# Shaping a minibinder against a YCII-related domain-containing protein

The target, a YCII-related domain-containing protein from Bacillales (possibly a single domain of it): MDGLQQYLYKIRLAPRLLDPANWTDKEHEIVGEHFRYLQKLLADNRLILAGRTQNMDETTFGIAIFLAESEEAARRVMENDPAVRQNVMTAELYPYRVALYNSEWE

The starting minibinder, 92 residues long: GEKKKRRVIVIYIAEDGEEEEIEVPEEEVKYRPEYPYKVELSENDDGTFDVLLMHYYGLGVLFYVPNVTLEEAREIAKEVVEKVKEELKKQQ

Predicted complex (target, then binder):
Amino acid sequence: MDGLQQYLYKIRLAPRLLDPANWTDKEHEIVGEHFRYLQKLLADNRLILAGRTQNMDETTFGIAIFLAESEEAARRVMENDPAVRQNVMTAELYPYRVALYNSEWE
Amino acid sequence: GEKKKRRVIVIYIAEDGEEEEIEVPEEEVKYRPEYPYKVELSENDDGTFDVLLMHYYGLGVLFYVPNVTLEEAREIAKEVVEKVKEELKKQQ
Repeated sequence: MDGLQQYLYKIRLAPRLLDPANWTDKEHEIVGEHFRYLQKLLADNRLILAGRTQNMDETTFGIAIFLAESEEAARRVMENDPAVRQNVMTAELYPYRVALYNSEWE
Repeated sequence: GEKKKRRVIVIYIAEDGEEEEIEVPEEEVKYRPEYPYKVELSENDDGTFDVLLMHYYGLGVLFYVPNVTLEEAREIAKEVVEKVKEELKKQQ
């Protein structure tokens, strides 16, 4: 873990996709790619956790907490997320620090 | 490499709680706008299954349990479907 820093990106649906009529198969494929992207980060030991709120209204959001060498590298990780890159989701990057965790969660 | 078709069992759940279950190859899984939720039981190379709950109009995966037996996946899916139906009743 030497040289790695913790970051968080927070994601929301792009405003246009709050309307169900604007979804096509393409958006579904991109959301699937997004999940696989996070699975890859996890397999590469770069993802600390990812999850999403369970409410179904417009305020729902997801987070990914991950490791990167710098803020520039972290921004590339966020921007390379297929959903972010293809404008299905908007995202914001934050420097982060896990302060508490429950080791028995696993 | 050798082309492999993976089995996916899809349980679609409509806003009124009606279910439709089909089994299709992975590449034929589709979202249906009239079914806001779906549960997928996706076969892995080792014969285990992943269980996923997805919402059509949202951030995607709501629930994920990897690498269980088919029998376990069926039990999990039943519980998930019932929970979704309860949530749909609250939204009426």

The site had a helical side, where the target presented Pro20, His28, Phe35 and Gln39, along with Trp23 on a loop. Its other side was built from strands and loops, including target Leu13, Arg52, Gln54, Met56, Phe61 and Met89. The binder met these surfaces mainly with its fourth and fifth strands and the loop between them.

All structures and binding effects described here were computed, and none was measured in an experiment. Each variant was made from, and compared with, the best design up to that point, called the parent.

## The fourth strand and its neighbours

The first variant carried His55Phe in the binder's fourth strand, where the histidine had rested against target Met56. With this swap, predicted binding suffered badly, and the starting design remained the parent. The variant could not be placed reliably on the target. Phenylalanine usually suits a methionine neighbour, so the histidine's smaller size or polar nitrogens may have mattered in a way its contacts did not reveal.

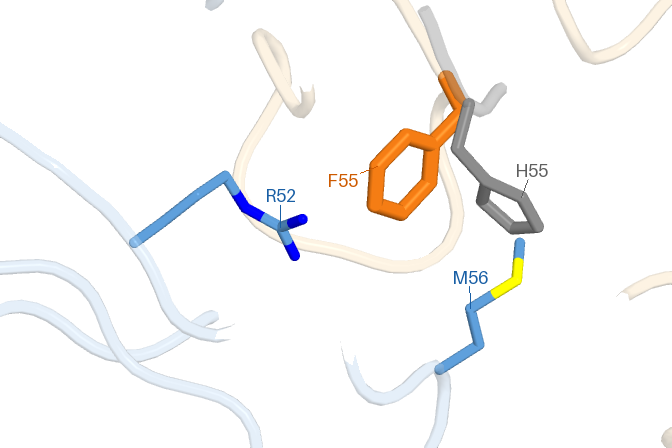
His55Phe beside target Arg52 and Met56, with the old side chain in gray, the new one in orange and target residues in blue. Each close-up shows one of several predicted models, with close polar atoms joined by dashes; a bond that most other predictions lack is treated as absent in the text.

Met54Trp/Tyr57His changed a fourth-strand methionine that had no lasting contact and a loop tyrosine that lay against target Pro20 and Trp23. Incorporating the pair boosted predicted affinity, and this variant became the parent. Binder His57 kept the tyrosine's partners, while Trp54 reached His28, Val31 and Gly32 on the target helix. Binder Tyr31 also gained contact with target Thr24 and Asp25. A glycine leaves room on a helix surface for a broad ring, which made the tryptophan a plausible contributor, although neither swap was tested alone.

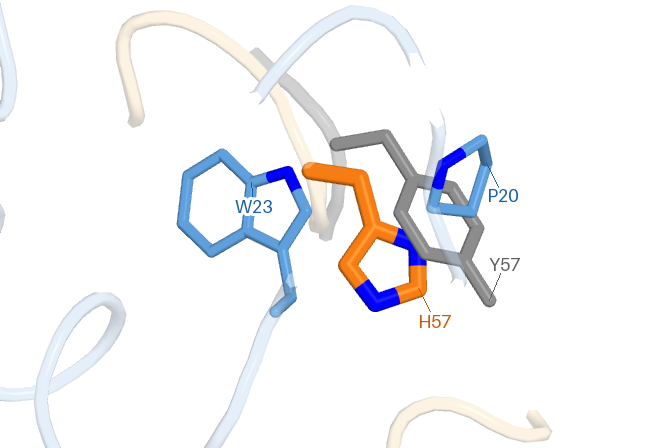
Tyr57His with target Pro20 and Trp23.

Glu40Leu/Tyr56Ile replaced a third-strand glutamate, which had no steady partner, and a loop tyrosine that touched target His28. These two aliphatic swaps in the binder strengthened modelled binding, and both were carried forward. Leu40 likewise found no steady partner and Ile56 stayed against target His28, but binder Lys38 now formed a hydrogen bond to that histidine. Removing a nearby negative charge may have freed the lysine, or removing the tyrosine ring may have made room for it.

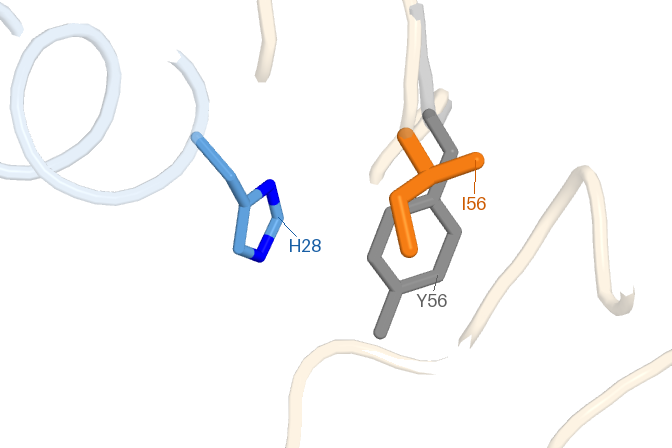
Tyr56Ile with target His28.

## The strands facing target His28, Arg52 and Met56

Trp54Tyr/Leu62Asp altered both sides of the interface. Binder Trp54 had covered target His28, Val31 and Gly32, and in this parent it also hydrogen-bonded to the histidine. Leu62, in the binder's fifth strand, had leaned on target Arg52 and Met56 and made a backbone hydrogen bond to Gln54. Under these swaps, computed affinity went down sharply. Tyr54 only grazed target Gly32 and Phe35, while Asp62 formed a salt bridge with target Arg52 but lost Met56 and Gln54. The new charge pair apparently could not repay the lost packing and hydrogen bonds.

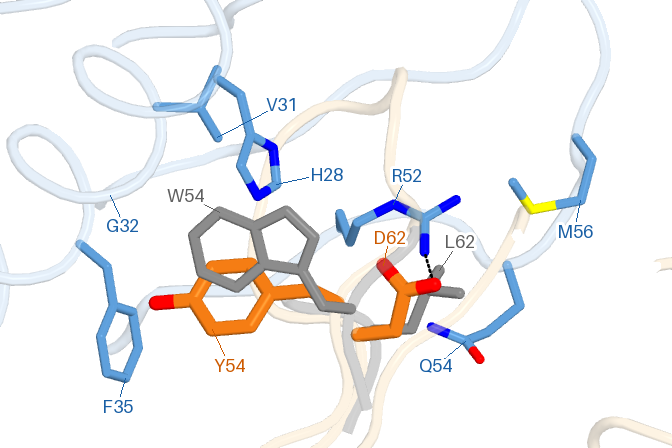
Trp54Tyr/Leu62Asp with target His28, Val31, Gly32, Phe35, Arg52, Gln54 and Met56.

In Ile56Glu/Leu62Phe, an acid replaced the isoleucine beside target His28, and a ring replaced the leucine on target Arg52 and Met56. For this pair, expected binding suffered greatly, and no dependable bound arrangement emerged. Partly burying a charge and crowding the fifth strand were both possible causes.

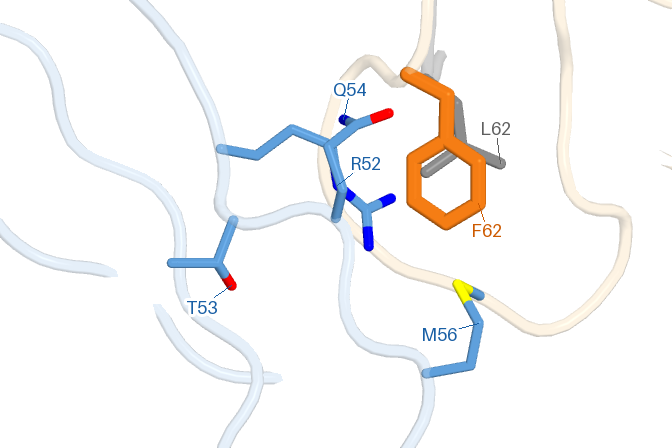
Leu62Phe, overlaid on the parent's pose, with target Arg52, Thr53, Gln54 and Met56.

Leu62Tyr changed only the leucine that lay against target Arg52 and Met56. Incorporating it reduced predicted affinity, so the parent was kept. Tyr62 retained both partners and the backbone hydrogen bond to target Gln54, leaving the loss unexplained by contacts. Perhaps a branched aliphatic group nestled between those long, flexible side chains more comfortably than a flat ring did.

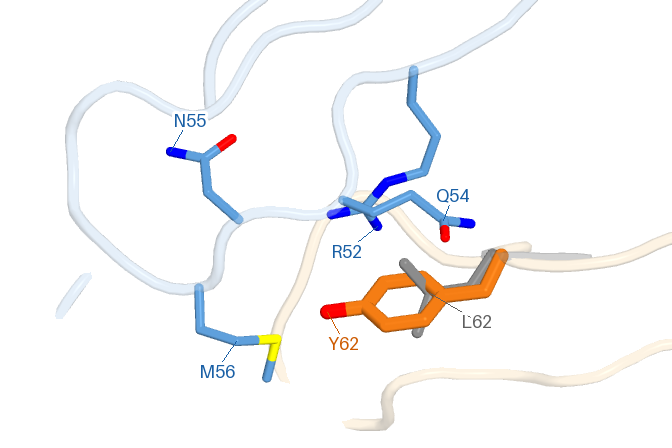
Leu62Tyr with target Arg52, Gln54, Asn55 and Met56.

Leu62Phe/Tyr64Phe changed the same leucine and a fifth-strand tyrosine, which had touched target Phe35 and hydrogen-bonded to Gln39. The two phenylalanines in the binder weakened modelled binding. Phe62 kept the leucine's contacts and added packing against target Gln54, while Phe64 held target Phe35 but lost the bond to Gln39. The missing hydroxyl offered one explanation, though Leu62Tyr suggested that a ring at binder position 62 could carry its own cost.

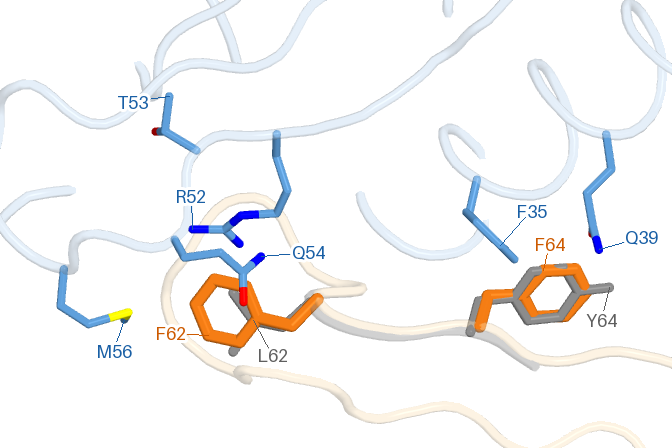
Leu62Phe/Tyr64Phe with target Phe35, Gln39, Arg52, Thr53, Gln54 and Met56.

Trp54Lys exchanged the indole lying across target His28, Val31 and Gly32 for a flexible, charged chain. Under this single swap, predicted affinity fell steeply, and the binder had no well-defined position on the target. A lysine can donate hydrogen bonds, but it probably could not replace the wide, flat surface that tryptophan laid on the helix.

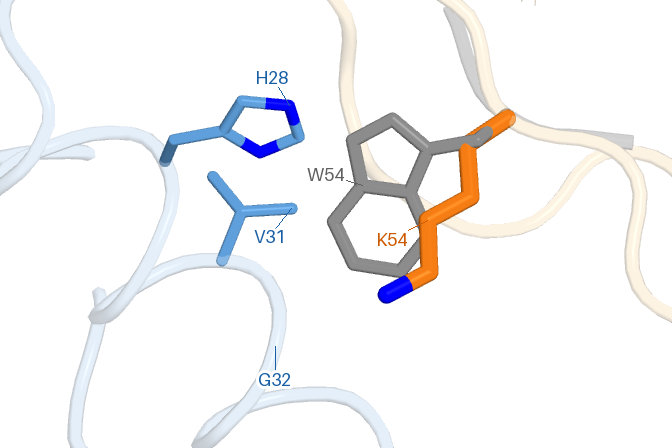
Trp54Lys with target His28, Val31 and Gly32.

Lys38Glu/Leu62Phe reversed the charge of the third-strand lysine bonded to target His28 and again replaced the leucine beside target Arg52 and Met56. Here computed binding suffered severely, leaving the geometry of the complex uncertain. Phe62 had been part of a milder loss when paired with Tyr64Phe, which hinted that the charge reversal added harm, although it was not isolated.

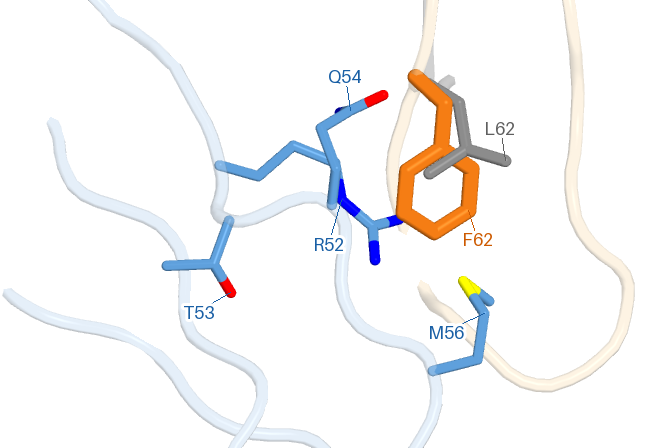
Leu62Phe, superimposed on the parent's pose, with target Arg52, Thr53, Gln54 and Met56.

Trp54Val/Leu62Glu shrank the residue covering target His28, Val31 and Gly32 and put an acid in place of the leucine on target Arg52 and Met56. Incorporating both greatly reduced expected affinity, and no convincing complex was found. Valine was probably too short to span the helix surface, and glutamate may have been a poor neighbour for target Met56.

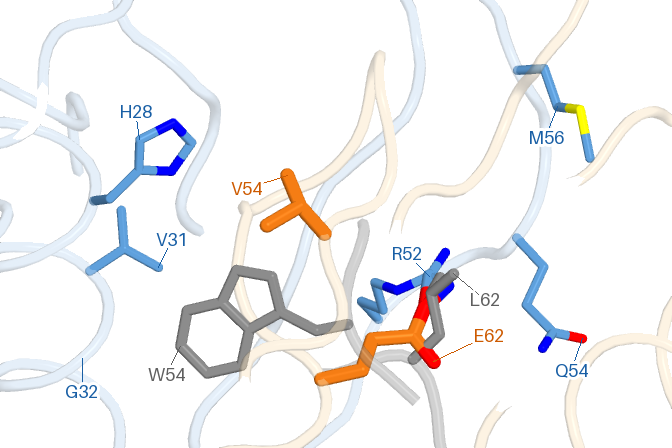
Trp54Val/Leu62Glu with target His28, Val31, Gly32, Arg52, Gln54 and Met56.

## The loop and the pocket around target Leu13

Leu59Trp/Val61Tyr enlarged two residues in the binder's loop. Leu59 had occupied a pocket formed by target Arg12, Leu13, Arg52, Thr60, Phe61 and Met89, and Val61 had touched target Phe35. This aromatic pair in the binder weakened predicted binding by a wide margin. With no trustworthy placement to inspect, overcrowding at either position was a reasonable guess.

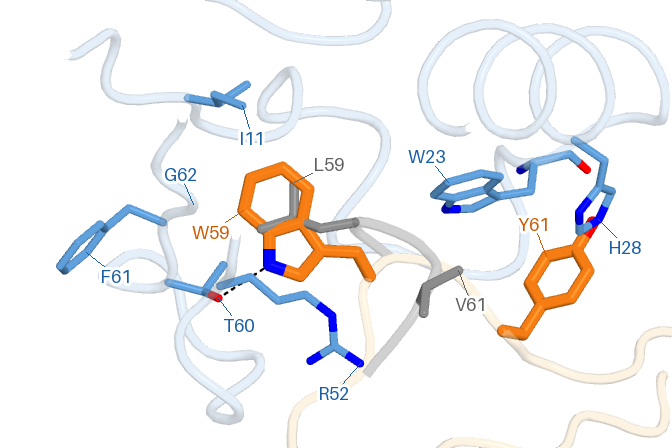
Leu59Trp/Val61Tyr with target Ile11, Trp23, His28, Arg52, Thr60, Phe61 and Gly62.

Leu59Arg/Leu62Val replaced both the pocket leucine and the leucine against target Arg52 and Met56. Under this combination, modelled affinity dropped heavily, and the binding mode was unresolved. The arginine would have brought positive charge into a largely nonpolar pocket already flanked by target arginines, while the shorter valine may have given up packing.

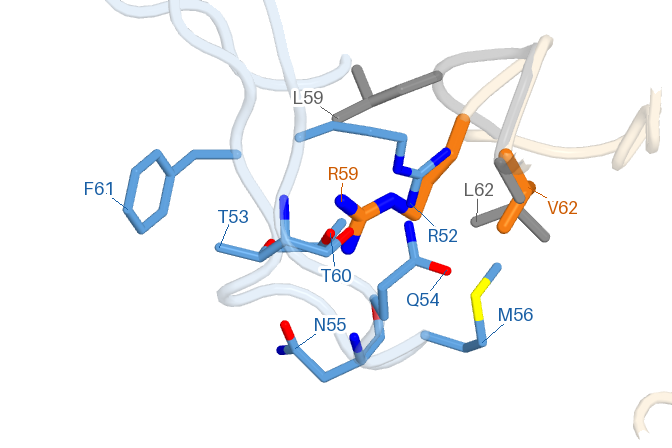
Leu59Arg/Leu62Val, overlaid on the parent's pose, with target Arg52, Thr53, Gln54, Asn55, Met56, Thr60 and Phe61.

Ile56Val/Gly60Tyr trimmed the isoleucine on target His28 and added a ring to a loop glycine that had just brushed target Val31 and Arg52. With these swaps, predicted binding suffered badly, and the binder could not be positioned with any certainty. Glycine permits tight turns and close approach, either of which tyrosine might have prevented, but the valine's share remained unknown.

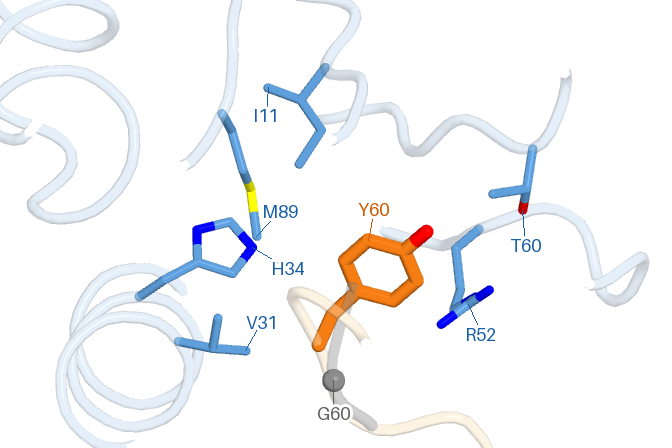
Gly60Tyr, laid over the parent's pose, with target Ile11, Val31, His34, Arg52, Thr60 and Met89.

Leu59Tyr/Val61Ala enlarged the leucine in the target's Leu13 pocket and shortened the valine against target Phe35. Incorporating them cut computed affinity sharply. Tyr59 still occupied the pocket, losing target Arg12 but reaching Ile11 and Gly62, and it hydrogen-bonded to target Thr60 and the backbone of Phe61 and Gly62. Ala61 kept target Phe35, while binder Trp54 lost target Gly32. Buried polar groups must first shed water, so the added bonds may have gained little, and the contacts alone did not account for so large a loss.

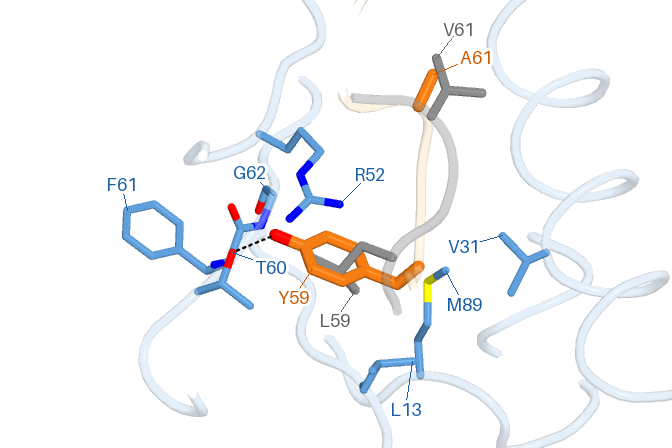
Leu59Tyr/Val61Ala with target Leu13, Val31, Arg52, Thr60, Phe61, Gly62 and Met89.

Ile56Leu/Leu59Met exchanged the isoleucine on target His28 and the pocket leucine for other nonpolar residues. These loop swaps in the binder weakened expected binding. Leu56 still met target His28, Met59 gained target Ile11 but lost Arg52, and binder Tyr37 picked up target Met56. Since both positions stayed hydrophobic, side-chain shape or flexibility seemed to matter too.

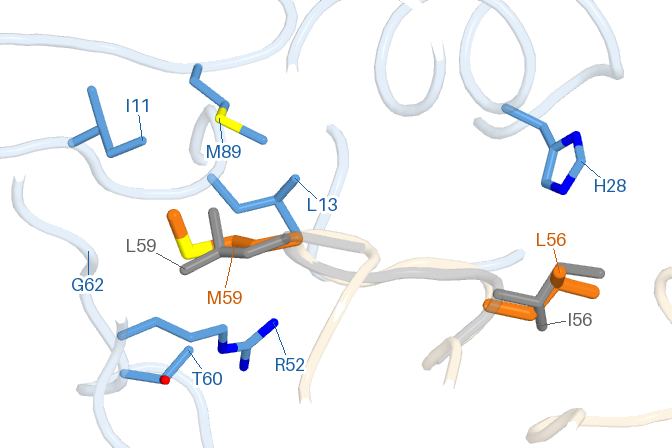
Ile56Leu/Leu59Met with target Ile11, Leu13, His28, Arg52, Thr60, Gly62 and Met89.

## Along the target helix

Leu52Pro/Tyr64Ile changed two binder strand residues that had rested on target Phe35, the tyrosine also bonding to target Gln39. Under these swaps, predicted affinity went down steeply, with no reliable complex to examine. Proline lacks a backbone amide hydrogen and may have disrupted the fourth strand, while isoleucine offered neither the tyrosine's ring nor its hydroxyl.

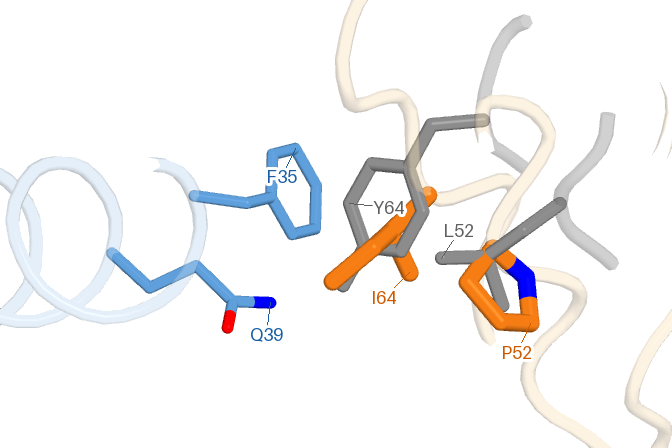
Leu52Pro/Tyr64Ile, overlaid on the parent's pose, with target Phe35 and Gln39.

Tyr31Leu/Trp54His replaced a loop tyrosine lying on target Thr24, Asp25 and His28, together with the tryptophan on target His28, Val31 and Gly32. For this pair, modelled binding suffered greatly, and the binder's placement became uncertain. Both new side chains were smaller and probably covered less of the surface around target His28.

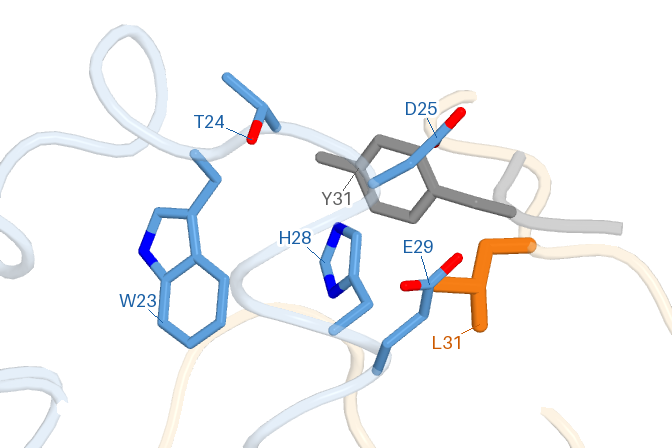
Tyr31Leu with target Trp23, Thr24, Asp25, His28 and Glu29.

Tyr31Ile/Leu59Ile changed that same tyrosine and the leucine in the target's Leu13 pocket. Incorporating the two isoleucines greatly reduced computed affinity. Ile31 touched only target His28, and Ile59 lost target Arg12 and Thr60. Binder Lys38 lost its hydrogen bond to target His28, binder Ile56 its packing there, and binder Trp54 its contact with target Gly32. Such scattered losses suggested that the binder as a whole sat less snugly.

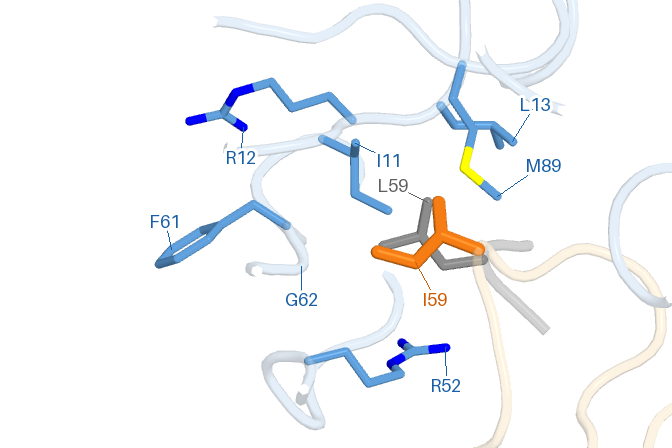
Leu59Ile with target Ile11, Arg12, Leu13, Arg52, Phe61, Gly62 and Met89.

Val61Pro changed the loop valine that touched target Phe35, just ahead of the binder's fifth strand. Under this swap, predicted affinity went up, and the variant became the parent. Pro61 kept target Phe35 and binder Leu62 gained packing against target Gln54, although Trp54 no longer rested on target Gly32, nor Ile56 on target His28. Proline restricts the backbone, so it may have held the loop in a shape suited to the site.

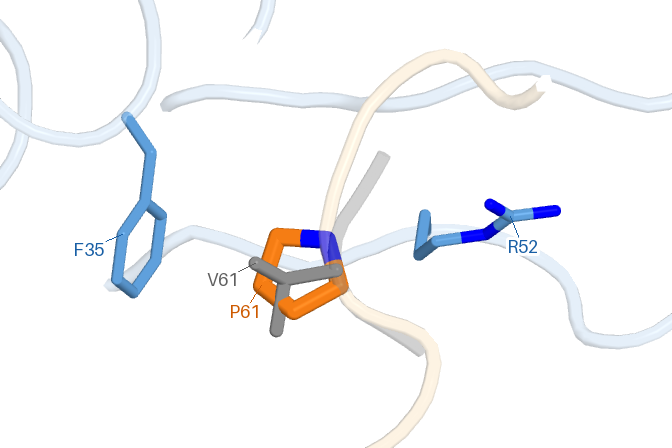
Val61Pro with target Phe35 and Arg52.

## The interface as a whole

The best design carried Glu40Leu/Met54Trp/Tyr56Ile/Tyr57His/Val61Pro and was predicted to bind far better than the starting design.

Its sequence: GEKKKRRVIVIYIAEDGEEEEIEVPEEEVKYRPEYPYKVLLSENDDGTFDVLLWHIHGLGPLFYVPNVTLEEAREIAKEVVEKVKEELKKQQ

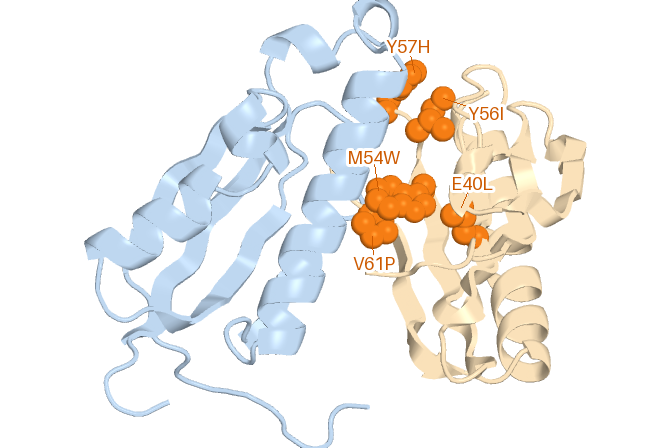
The final complex, with the target in pale blue, the binder in pale orange and side chains that differ from the start as orange spheres.

Along the helix, the predictions favored broad aromatic cover with well-placed hydrogen bonds. Binder Trp54 lay on target His28, Val31 and Phe35, and binder Tyr31 spanned target Thr24, Asp25 and His28. That histidine also took a hydrogen bond from binder Lys38 and made a backbone hydrogen bond with binder Ile56. Binder Leu52, Pro61 and Tyr64 gave target Phe35 nonpolar company, with the tyrosine also bonding to target Gln39, while binder His57 covered target Pro20 and Trp23.

On the other side, the predictions favored leucine at binder position 59 for the pocket, and leucine at 62 against target Arg52 and Met56, with its backbone bond to Gln54. They also preferred histidine to phenylalanine at binder position 55. The favored loop kept Gly60, which made a backbone hydrogen bond with target Arg52, and followed it with proline.

The clearest swaps to avoid, each predicted to be harmful alone, were His55Phe, Trp54Lys and Leu62Tyr. Paired swaps argued more tentatively against smaller residues at binder positions 31 and 54, acids at 38, 56 or 62, replacing Leu59, bulky rings at 60 or 61, proline at 52, and removing the Tyr64 hydroxyl. Overall, the predictions favored a close fit of shape, and an added salt bridge or hydrogen bond did not ensure a better design.